# Editing a nanobody against a NERD domain-containing protein

The target was a NERD domain-containing protein from Actinomycetes.

Target sequence: MERRKHYWNGRWGRLARMDILVFEDAGTWVVEARDGGADGKSRWFELPDEDHALDCVRDLITLSKIDGWREL

Starting nanobody (VHH), numbered sequentially along the chain: EVQLVESGGGLVQPGGSLTLSCAASGFTITSYLMAWYRQAPGKKRELVAGVNLSGSAYYMDSVKGRFTISRDNAKNSVYLQMNSLRAEDTAVYYCAALGLLPDRPSYWGQGTLVTVSS

A model of the two together, with the target as the first chain:
Amino acid sequence: MERRKHYWNGRWGRLARMDILVFEDAGTWVVEARDGGADGKSRWFELPDEDHALDCVRDLITLSKIDGWREL
Amino acid sequence: EVQLVESGGGLVQPGGSLTLSCAASGFTITSYLMAWYRQAPGKKRELVAGVNLSGSAYYMDSVKGRFTISRDNAKNSVYLQMNSLRAEDTAVYYCAALGLLPDRPSYWGQGTLVTVSS
Repeated sequence: MERRKHYWNGRWGRLARMDILVFEDAGTWVVEARDGGADGKSRWFELPDEDHALDCVRDLITLSKIDGWREL
Repeated sequence: EVQLVESGGGLVQPGGSLTLSCAASGFTITSYLMAWYRQAPGKKRELVAGVNLSGSAYYMDSVKGRFTISRDNAKNSVYLQMNSLRAEDTAVYYCAALGLLPDRPSYWGQGTLVTVSS
């Protein structure tokens, strides 16, 4: 059983904060890209396994063009 | 105007083949995770296949070996080759562009009906 993962771009505030969360839901892997912190807007991605979910995370980070990402 | 337009659906016999096409206009698919979903009557919409930015494809178990997804960024299009079709593949098939850039929404097509029946 894989642990839930959480990445944060190191920025604060509704205009700058981004988070990426990884879940497993009944054998389906789900990535959430959240803009604007806890009350922000989310995009959701369904992936078939952890490897594709982490590929999705890498694409999200790369396309964000932000270099301060860290795993929480 | 942003659109995803699916085509290629129709009536086909079991064991037959169809190619679905999805053409995007008003945006480019290069920064999108592209996917096909399907919805059969009385069922929830389900992921069928997806393809990431590098062209790595993934499939639900029941279609592996029978379906092939591909993307052609130069033609701004995504395809689903469906072989060895079965009655349980009958559904409306939807193309989805899932936005990976922070300021880009996701888009969905209107769907194309695939009926597998003798």

All structures and binding effects here were computed rather than measured, so experiments might show something different.

## p.Ser31Thr/p.Ser56Arg

Relative to the starting design, p.Ser31Thr/p.Ser56Arg gave a better predicted binder. In CDR1, Ser31 had only grazed target Leu63, whereas threonine, with its extra methyl group, rested against it. In CDR2, Ser56 had hardly reached target His52. The longer arginine lay along that ring and formed salt bridges with target Asp51 and Asp55. Charge pairing with this acidic helix was a plausible source of the gain, although the edits were not tested separately. This mutant became the baseline.

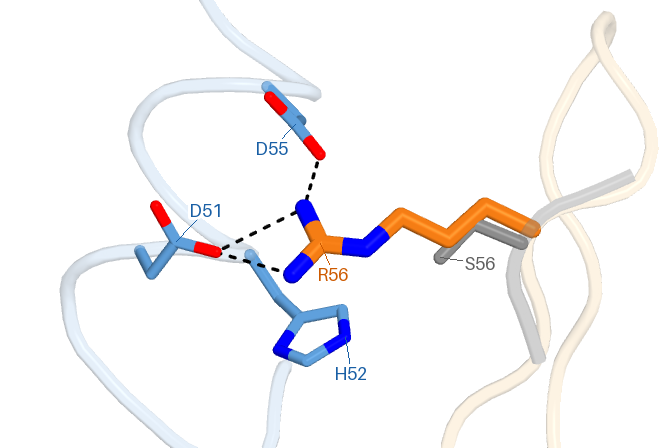
Close-up of p.Ser56Arg, with the old side chain in gray, the new one in orange and target Asp51, His52 and Asp55 in blue. Dashes in these pictures mark polar contacts in a single prediction; the text follows the consensus of the predictions, so the two can differ.

## p.Gly99Lys

Per the model, p.Gly99Lys probably lowered affinity sharply. Gly99 in CDR3 had made a backbone hydrogen bond to target Arg43. Lysine pressed against Arg43 without that bond, and binder Leu101 lost its own backbone bond to the same residue. A long, positive side chain may have both crowded and repelled the arginine. The baseline was kept.

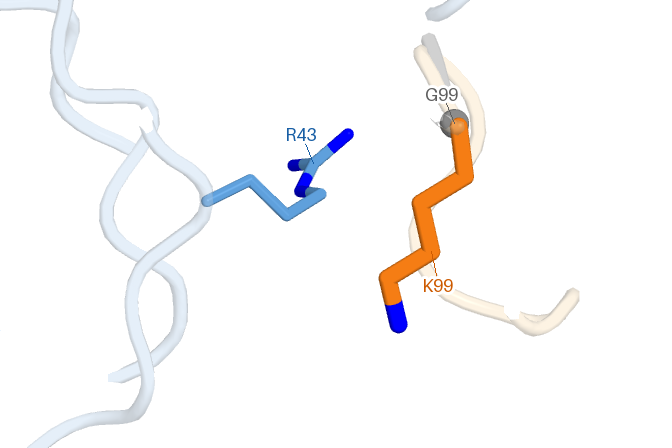
The p.Gly99Lys edit beside target Arg43.

## p.Arg104Trp

Carrying p.Arg104Trp, the nanobody was predicted to bind far more weakly than the baseline. Both residues at this CDR3 position made only marginal contact with target Arg43. Elsewhere, binder Ala57 gained a backbone hydrogen bond to target His52, and binder Pro102 met target Asp35. These contacts did not explain the loss. The edit was dropped.

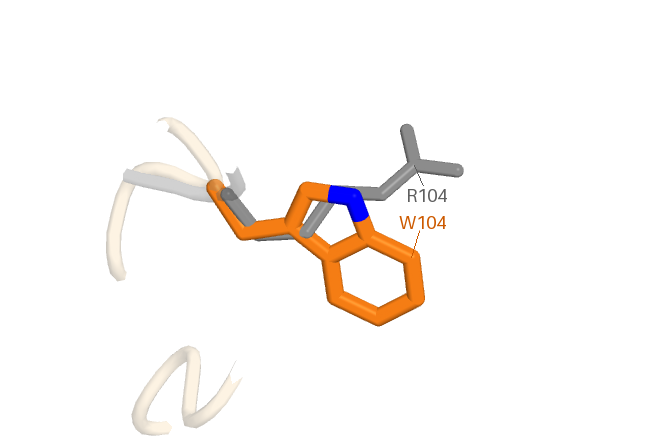
The p.Arg104Trp edit, with no target residue near enough to be drawn.

## p.Leu98Trp

On this prediction, p.Leu98Trp made binding weaker. Leu98 in CDR3 had sat against Phe45 on a target strand, and tryptophan kept that partner without finding another. The larger ring may have fitted less comfortably, though the contacts gave no clear cause. Leucine stayed.

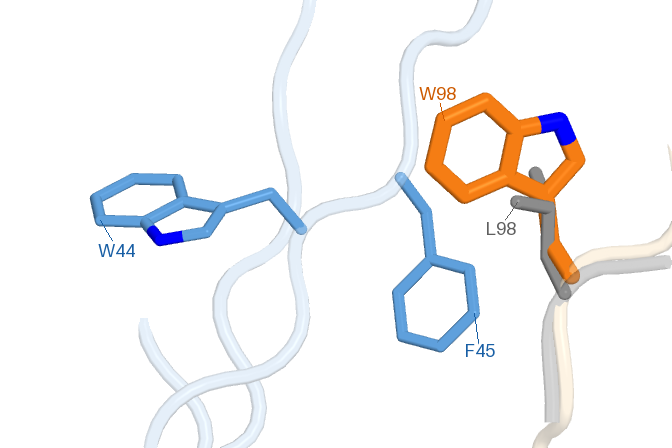
The p.Leu98Trp edit with target Trp44 and Phe45.

## p.Tyr58Leu/p.Leu100Asp

Compared with the baseline, p.Tyr58Leu/p.Leu100Asp made a much poorer predicted binder. The mutant could not be placed reliably on the target, so its contacts were unknown. In the baseline, binder Tyr58 had covered target Leu47, Pro48 and His52, while binder Leu100 had nestled among target Phe45, Leu60 and Leu63 and made a backbone hydrogen bond to Arg43. Burying a charged aspartate in that hydrophobic patch would probably be costly, but neither edit was isolated. Both were discarded.

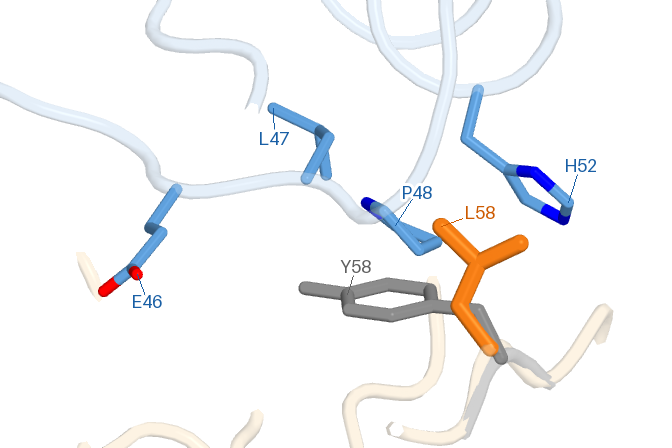
The p.Tyr58Leu edit, with the mutant laid onto the earlier design's pose, beside target Glu46, Leu47, Pro48 and His52.

## p.Pro102His

According to the model, p.Pro102His probably left affinity about unchanged. Pro102 in CDR3 had skimmed target Met18, Arg43, Leu63 and Ser64, and histidine settled more firmly against Met18. Closer contact without a clear benefit suggested a peripheral, tolerant position. The baseline kept proline.

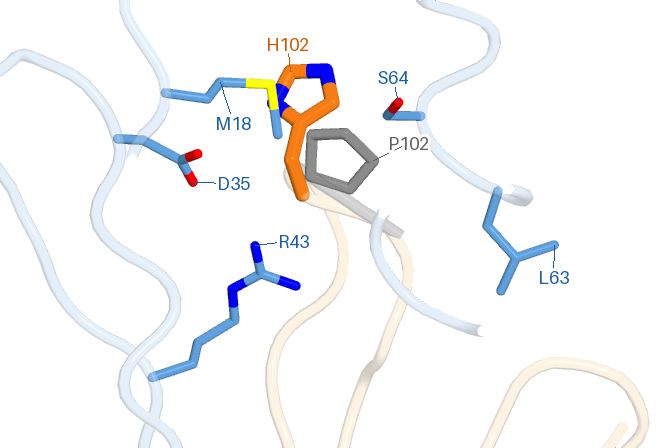
The p.Pro102His edit among target Met18, Asp35, Arg43, Leu63 and Ser64.

## p.Tyr59Met/p.Leu100Trp

With p.Tyr59Met/p.Leu100Trp, the nanobody was expected to be a weaker binder than the baseline. Binder position 59 only brushed target Pro48 with either side chain. Trp100 kept leucine's contacts with target Phe45, Leu60 and Leu63 and reached Ser64, but lost the backbone hydrogen bond to Arg43. Binder Leu101 also traded target Leu63 for Met18, and binder Pro102 met target Asp35. The bulky ring may have displaced CDR3, although an effect of Met59 could not be excluded. Neither edit was kept.

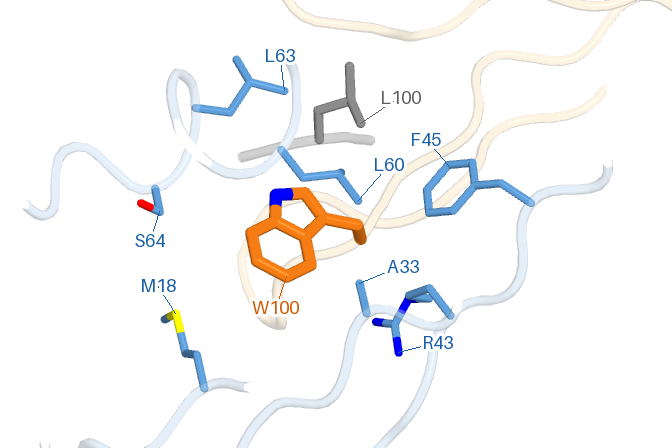
The p.Leu100Trp edit, with the old binder laid onto the new pose, near target residues including Arg43, Phe45, Leu60 and Leu63.

## p.Thr31Tyr/p.Pro102Gln

In the prediction, p.Thr31Tyr/p.Pro102Gln made little difference to binding. Binder Tyr31 leaned on target Leu63 as threonine had, and binder Gln102 replaced proline's faint contacts with a closer one to target Asp35. Both positions seemed to have room for larger residues, unless opposing effects had cancelled. The baseline was unchanged.

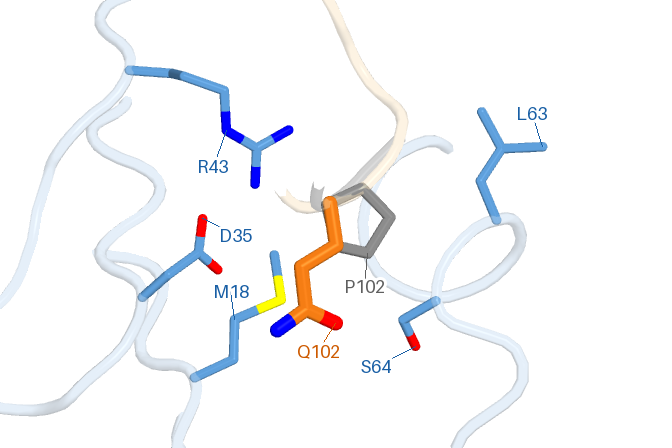
The p.Pro102Gln edit with target Met18, Asp35, Arg43, Leu63 and Ser64.

## p.Asn52Phe/p.Tyr58Phe

Relative to the baseline, p.Asn52Phe/p.Tyr58Phe gave a roughly equivalent binder in the model. Asn52 in CDR2 had scarcely reached target Asp55 and Asp59, whereas phenylalanine lay against target Leu47, His52, Asp55 and Cys56. Binder Phe58 kept tyrosine's partners, and framework Met60 gained contact with target Pro48. However, binder Arg56 lost its salt bridge to target Asp51 and its contact with target His52, which may have offset the new packing. The pair was not carried forward.

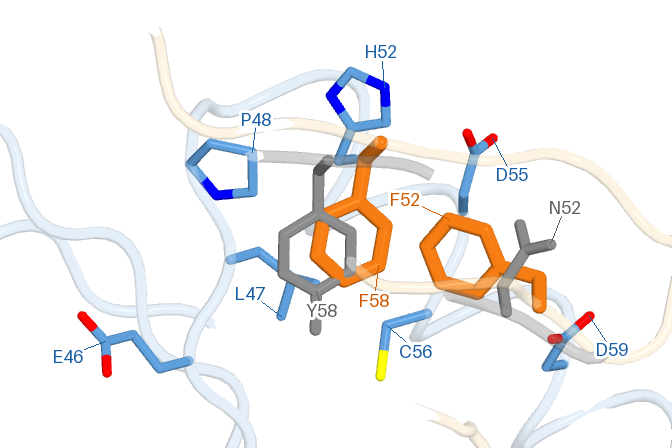
The p.Asn52Phe/p.Tyr58Phe edits with target residues including Leu47, Pro48, His52, Asp55 and Cys56.

## p.Tyr58Thr/p.Gly99Ile

Per the model, p.Tyr58Thr/p.Gly99Ile probably reduced affinity greatly. No trustworthy arrangement of the complex emerged. Threonine removed the binder ring that had covered target Leu47, Pro48 and His52, and isoleucine put a branched side chain where glycine had bonded to target Arg43. The earlier lysine result made crowding at position 99 a reasonable suspicion, but this pair could not establish it. Both edits were dropped.

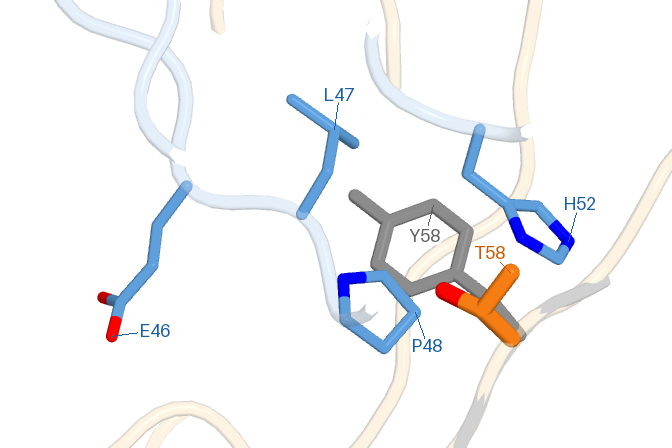
The p.Tyr58Thr edit, with the mutant laid onto the earlier design's pose, near target Glu46, Leu47, Pro48 and His52.

## p.Tyr58Ser

Carrying p.Tyr58Ser, the nanobody was predicted to bind about as well as the baseline. Serine still met target Pro48 and His52 but gave up target Leu47, which the binder's own framework Leu47 picked up. Binder Ala57 gained a backbone hydrogen bond to target His52, while binder Leu53 lost contact with target Asp59.

A ring at position 58 therefore seemed dispensable. This pointed toward Asp100 and Ile99 as the likelier problems in their double mutants, without clearing Leu58 or Thr58. The baseline kept tyrosine.

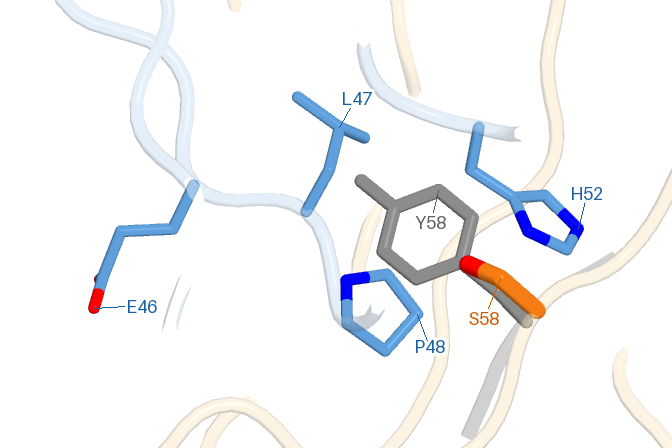
The p.Tyr58Ser edit beside target Glu46, Leu47, Pro48 and His52.

## p.Asn52His

On this prediction, p.Asn52His strengthened binding. Where asparagine had made only glancing contacts, the binder's new histidine hydrogen-bonded to target His52 and fitted against that residue, Asp55 and Cys56. Binder Leu53 gained a backbone hydrogen bond to target Asp59, and binder Met60 met target Pro48.

Unlike the mutant containing Phe52, this one preserved the contacts of binder Arg56. A smaller, polar ring apparently filled the space while suiting the polar face of the helix. This mutant became the baseline.

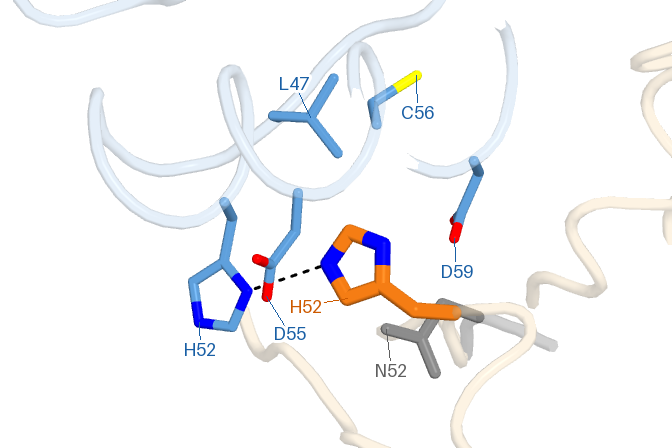
The binder's p.Asn52His edit with target Leu47, His52, Asp55, Cys56 and Asp59.

## p.Gly99Ala

Against the new baseline, p.Gly99Ala made a better predicted binder. Alanine preserved the backbone hydrogen bond to target Arg43. Binder His52 lost contact with target Cys56, and binder Leu53 lost its backbone bond to target Asp59, so the contacts did not account for the gain. Alanine is less flexible than glycine and may have steadied CDR3 without crowding it. The edit was carried forward.

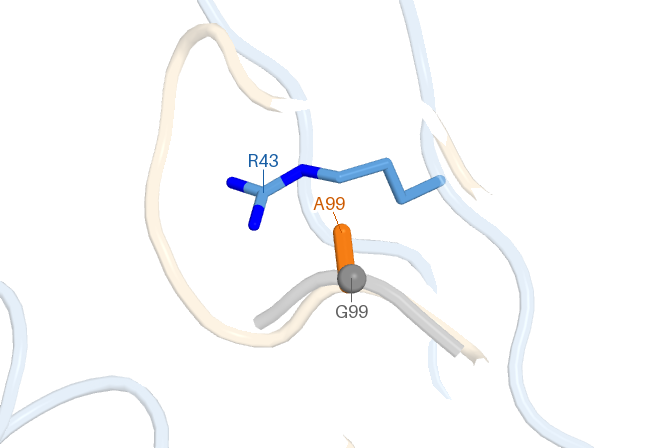
The p.Gly99Ala edit next to target Arg43.

## p.Ala99Leu

The model indicated that p.Ala99Leu probably caused a large drop in affinity. Leucine lay against target Arg43 but lost the backbone hydrogen bond, and binder Pro102 parted from target Met18. Because an uncharged residue reproduced the effect of lysine, size looked like the shared problem at position 99. Alanine stayed.

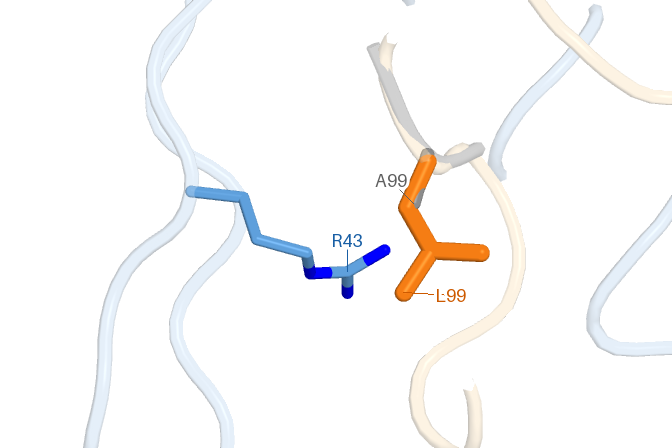
The p.Ala99Leu edit next to target Arg43.

## p.Tyr58Phe/p.Ser106Asn

With p.Tyr58Phe/p.Ser106Asn, the nanobody was predicted to be a stronger binder than the baseline. Phe58 lacked tyrosine's hydroxyl but still covered target Leu47, Pro48 and His52. Position 106 in CDR3 had no persistent contact with the target before or after. Binder His52 regained target Cys56, while binder Pro102 lost target Met18. These small shifts did not clearly explain the gain, and neither edit could take sole credit. Both entered the baseline.

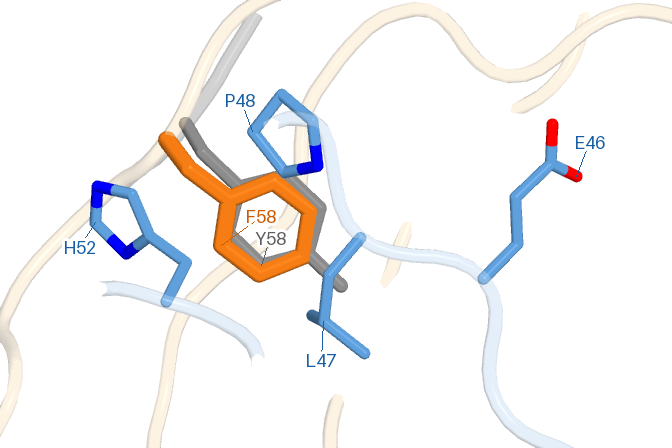
The p.Tyr58Phe edit with target Glu46, Leu47, Pro48 and His52.

## p.Arg56Ser/p.Ala99Gly

As modelled, p.Arg56Ser/p.Ala99Gly weakened binding. Both edits restored starting residues. Ser56 gave up the salt bridges to target Asp51 and Asp55 and only grazed target His52 and Asp55, while Gly99 kept the backbone bond to target Arg43. The lost charge pairing probably mattered, but alanine alone had already outperformed glycine, so both reversions may have contributed. Neither was kept.

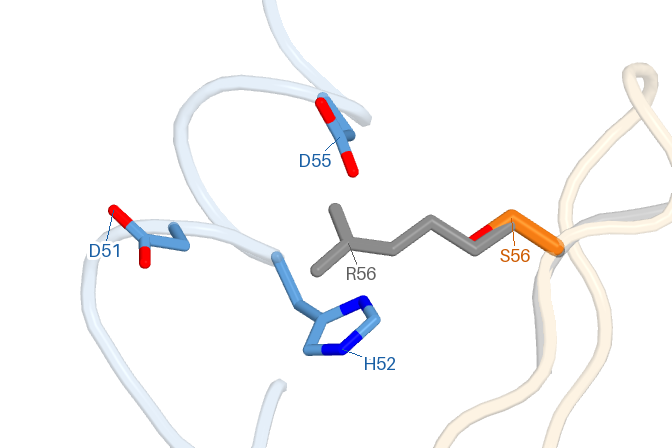
The p.Arg56Ser edit facing target Asp51, His52 and Asp55.

## p.Leu53Phe

Relative to the baseline, p.Leu53Phe produced a binder of about equal predicted strength. Leucine and phenylalanine at this CDR2 position both rested on target Asp59 and Leu63. The aromatic ring seemed to offer that stretch of helix little beyond what leucine supplied, and leucine was retained.

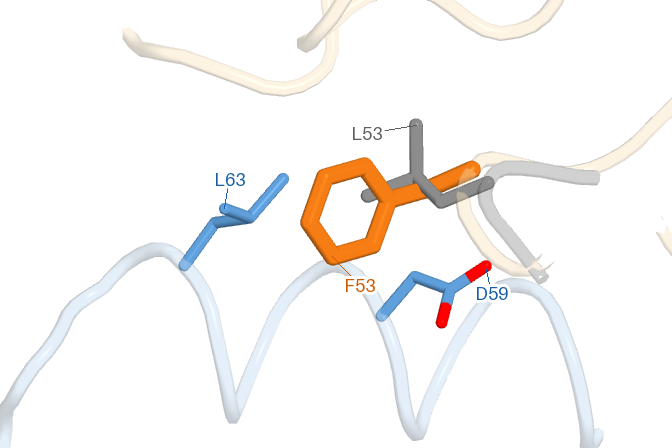
The p.Leu53Phe edit with target Asp59 and Leu63.

## The final design

The best design carried p.Ser31Thr/p.Asn52His/p.Ser56Arg/p.Tyr58Phe/p.Gly99Ala/p.Ser106Asn. It was predicted to bind far better than the starting nanobody, and its interface was modelled with confidence.

Final sequence: EVQLVESGGGLVQPGGSLTLSCAASGFTITTYLMAWYRQAPGKKRELVAGVHLSGRAFYMDSVKGRFTISRDNAKNSVYLQMNSLRAEDTAVYYCAALALLPDRPNYWGQGTLVTVSS

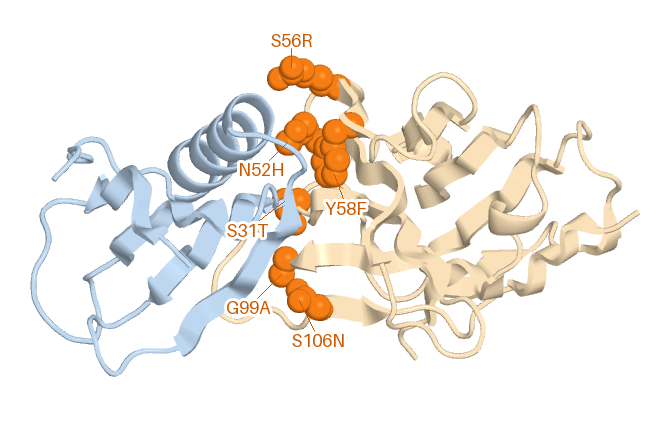
The whole final complex, with the target in pale blue, the binder in pale orange and side chains that differ from the start as orange spheres.

## What the predictions favored

In CDR3, the predictions favored backbone hydrogen bonds from binder positions 99 to 101 to target Arg43, with leucines at 98, 100 and 101 covering the hydrophobic patch of target Phe45, Leu60 and Leu63. Position 99 needed a small residue, and alanine did best. Binder Thr31 and Leu53 added cover over target Leu63.

In CDR2, they favored a long, positive side chain at 56 to pair with target Asp51 and Asp55, and a compact, hydrogen-bonding ring at 52 facing target His52. Phenylalanine at binder position 58 suited the surface around target Leu47 and Pro48, although serine had been tolerated in place of tyrosine.

Larger residues at binder positions 31, 53 and 102 brought no clear predicted gain. The predictions argued against large side chains at 99, tryptophan at 98 or 104 and, on evidence from double mutants only, aspartate or tryptophan at 100. Every mutant seen to lose a backbone bond to target Arg43 was predicted to bind more weakly, whatever packing it gained.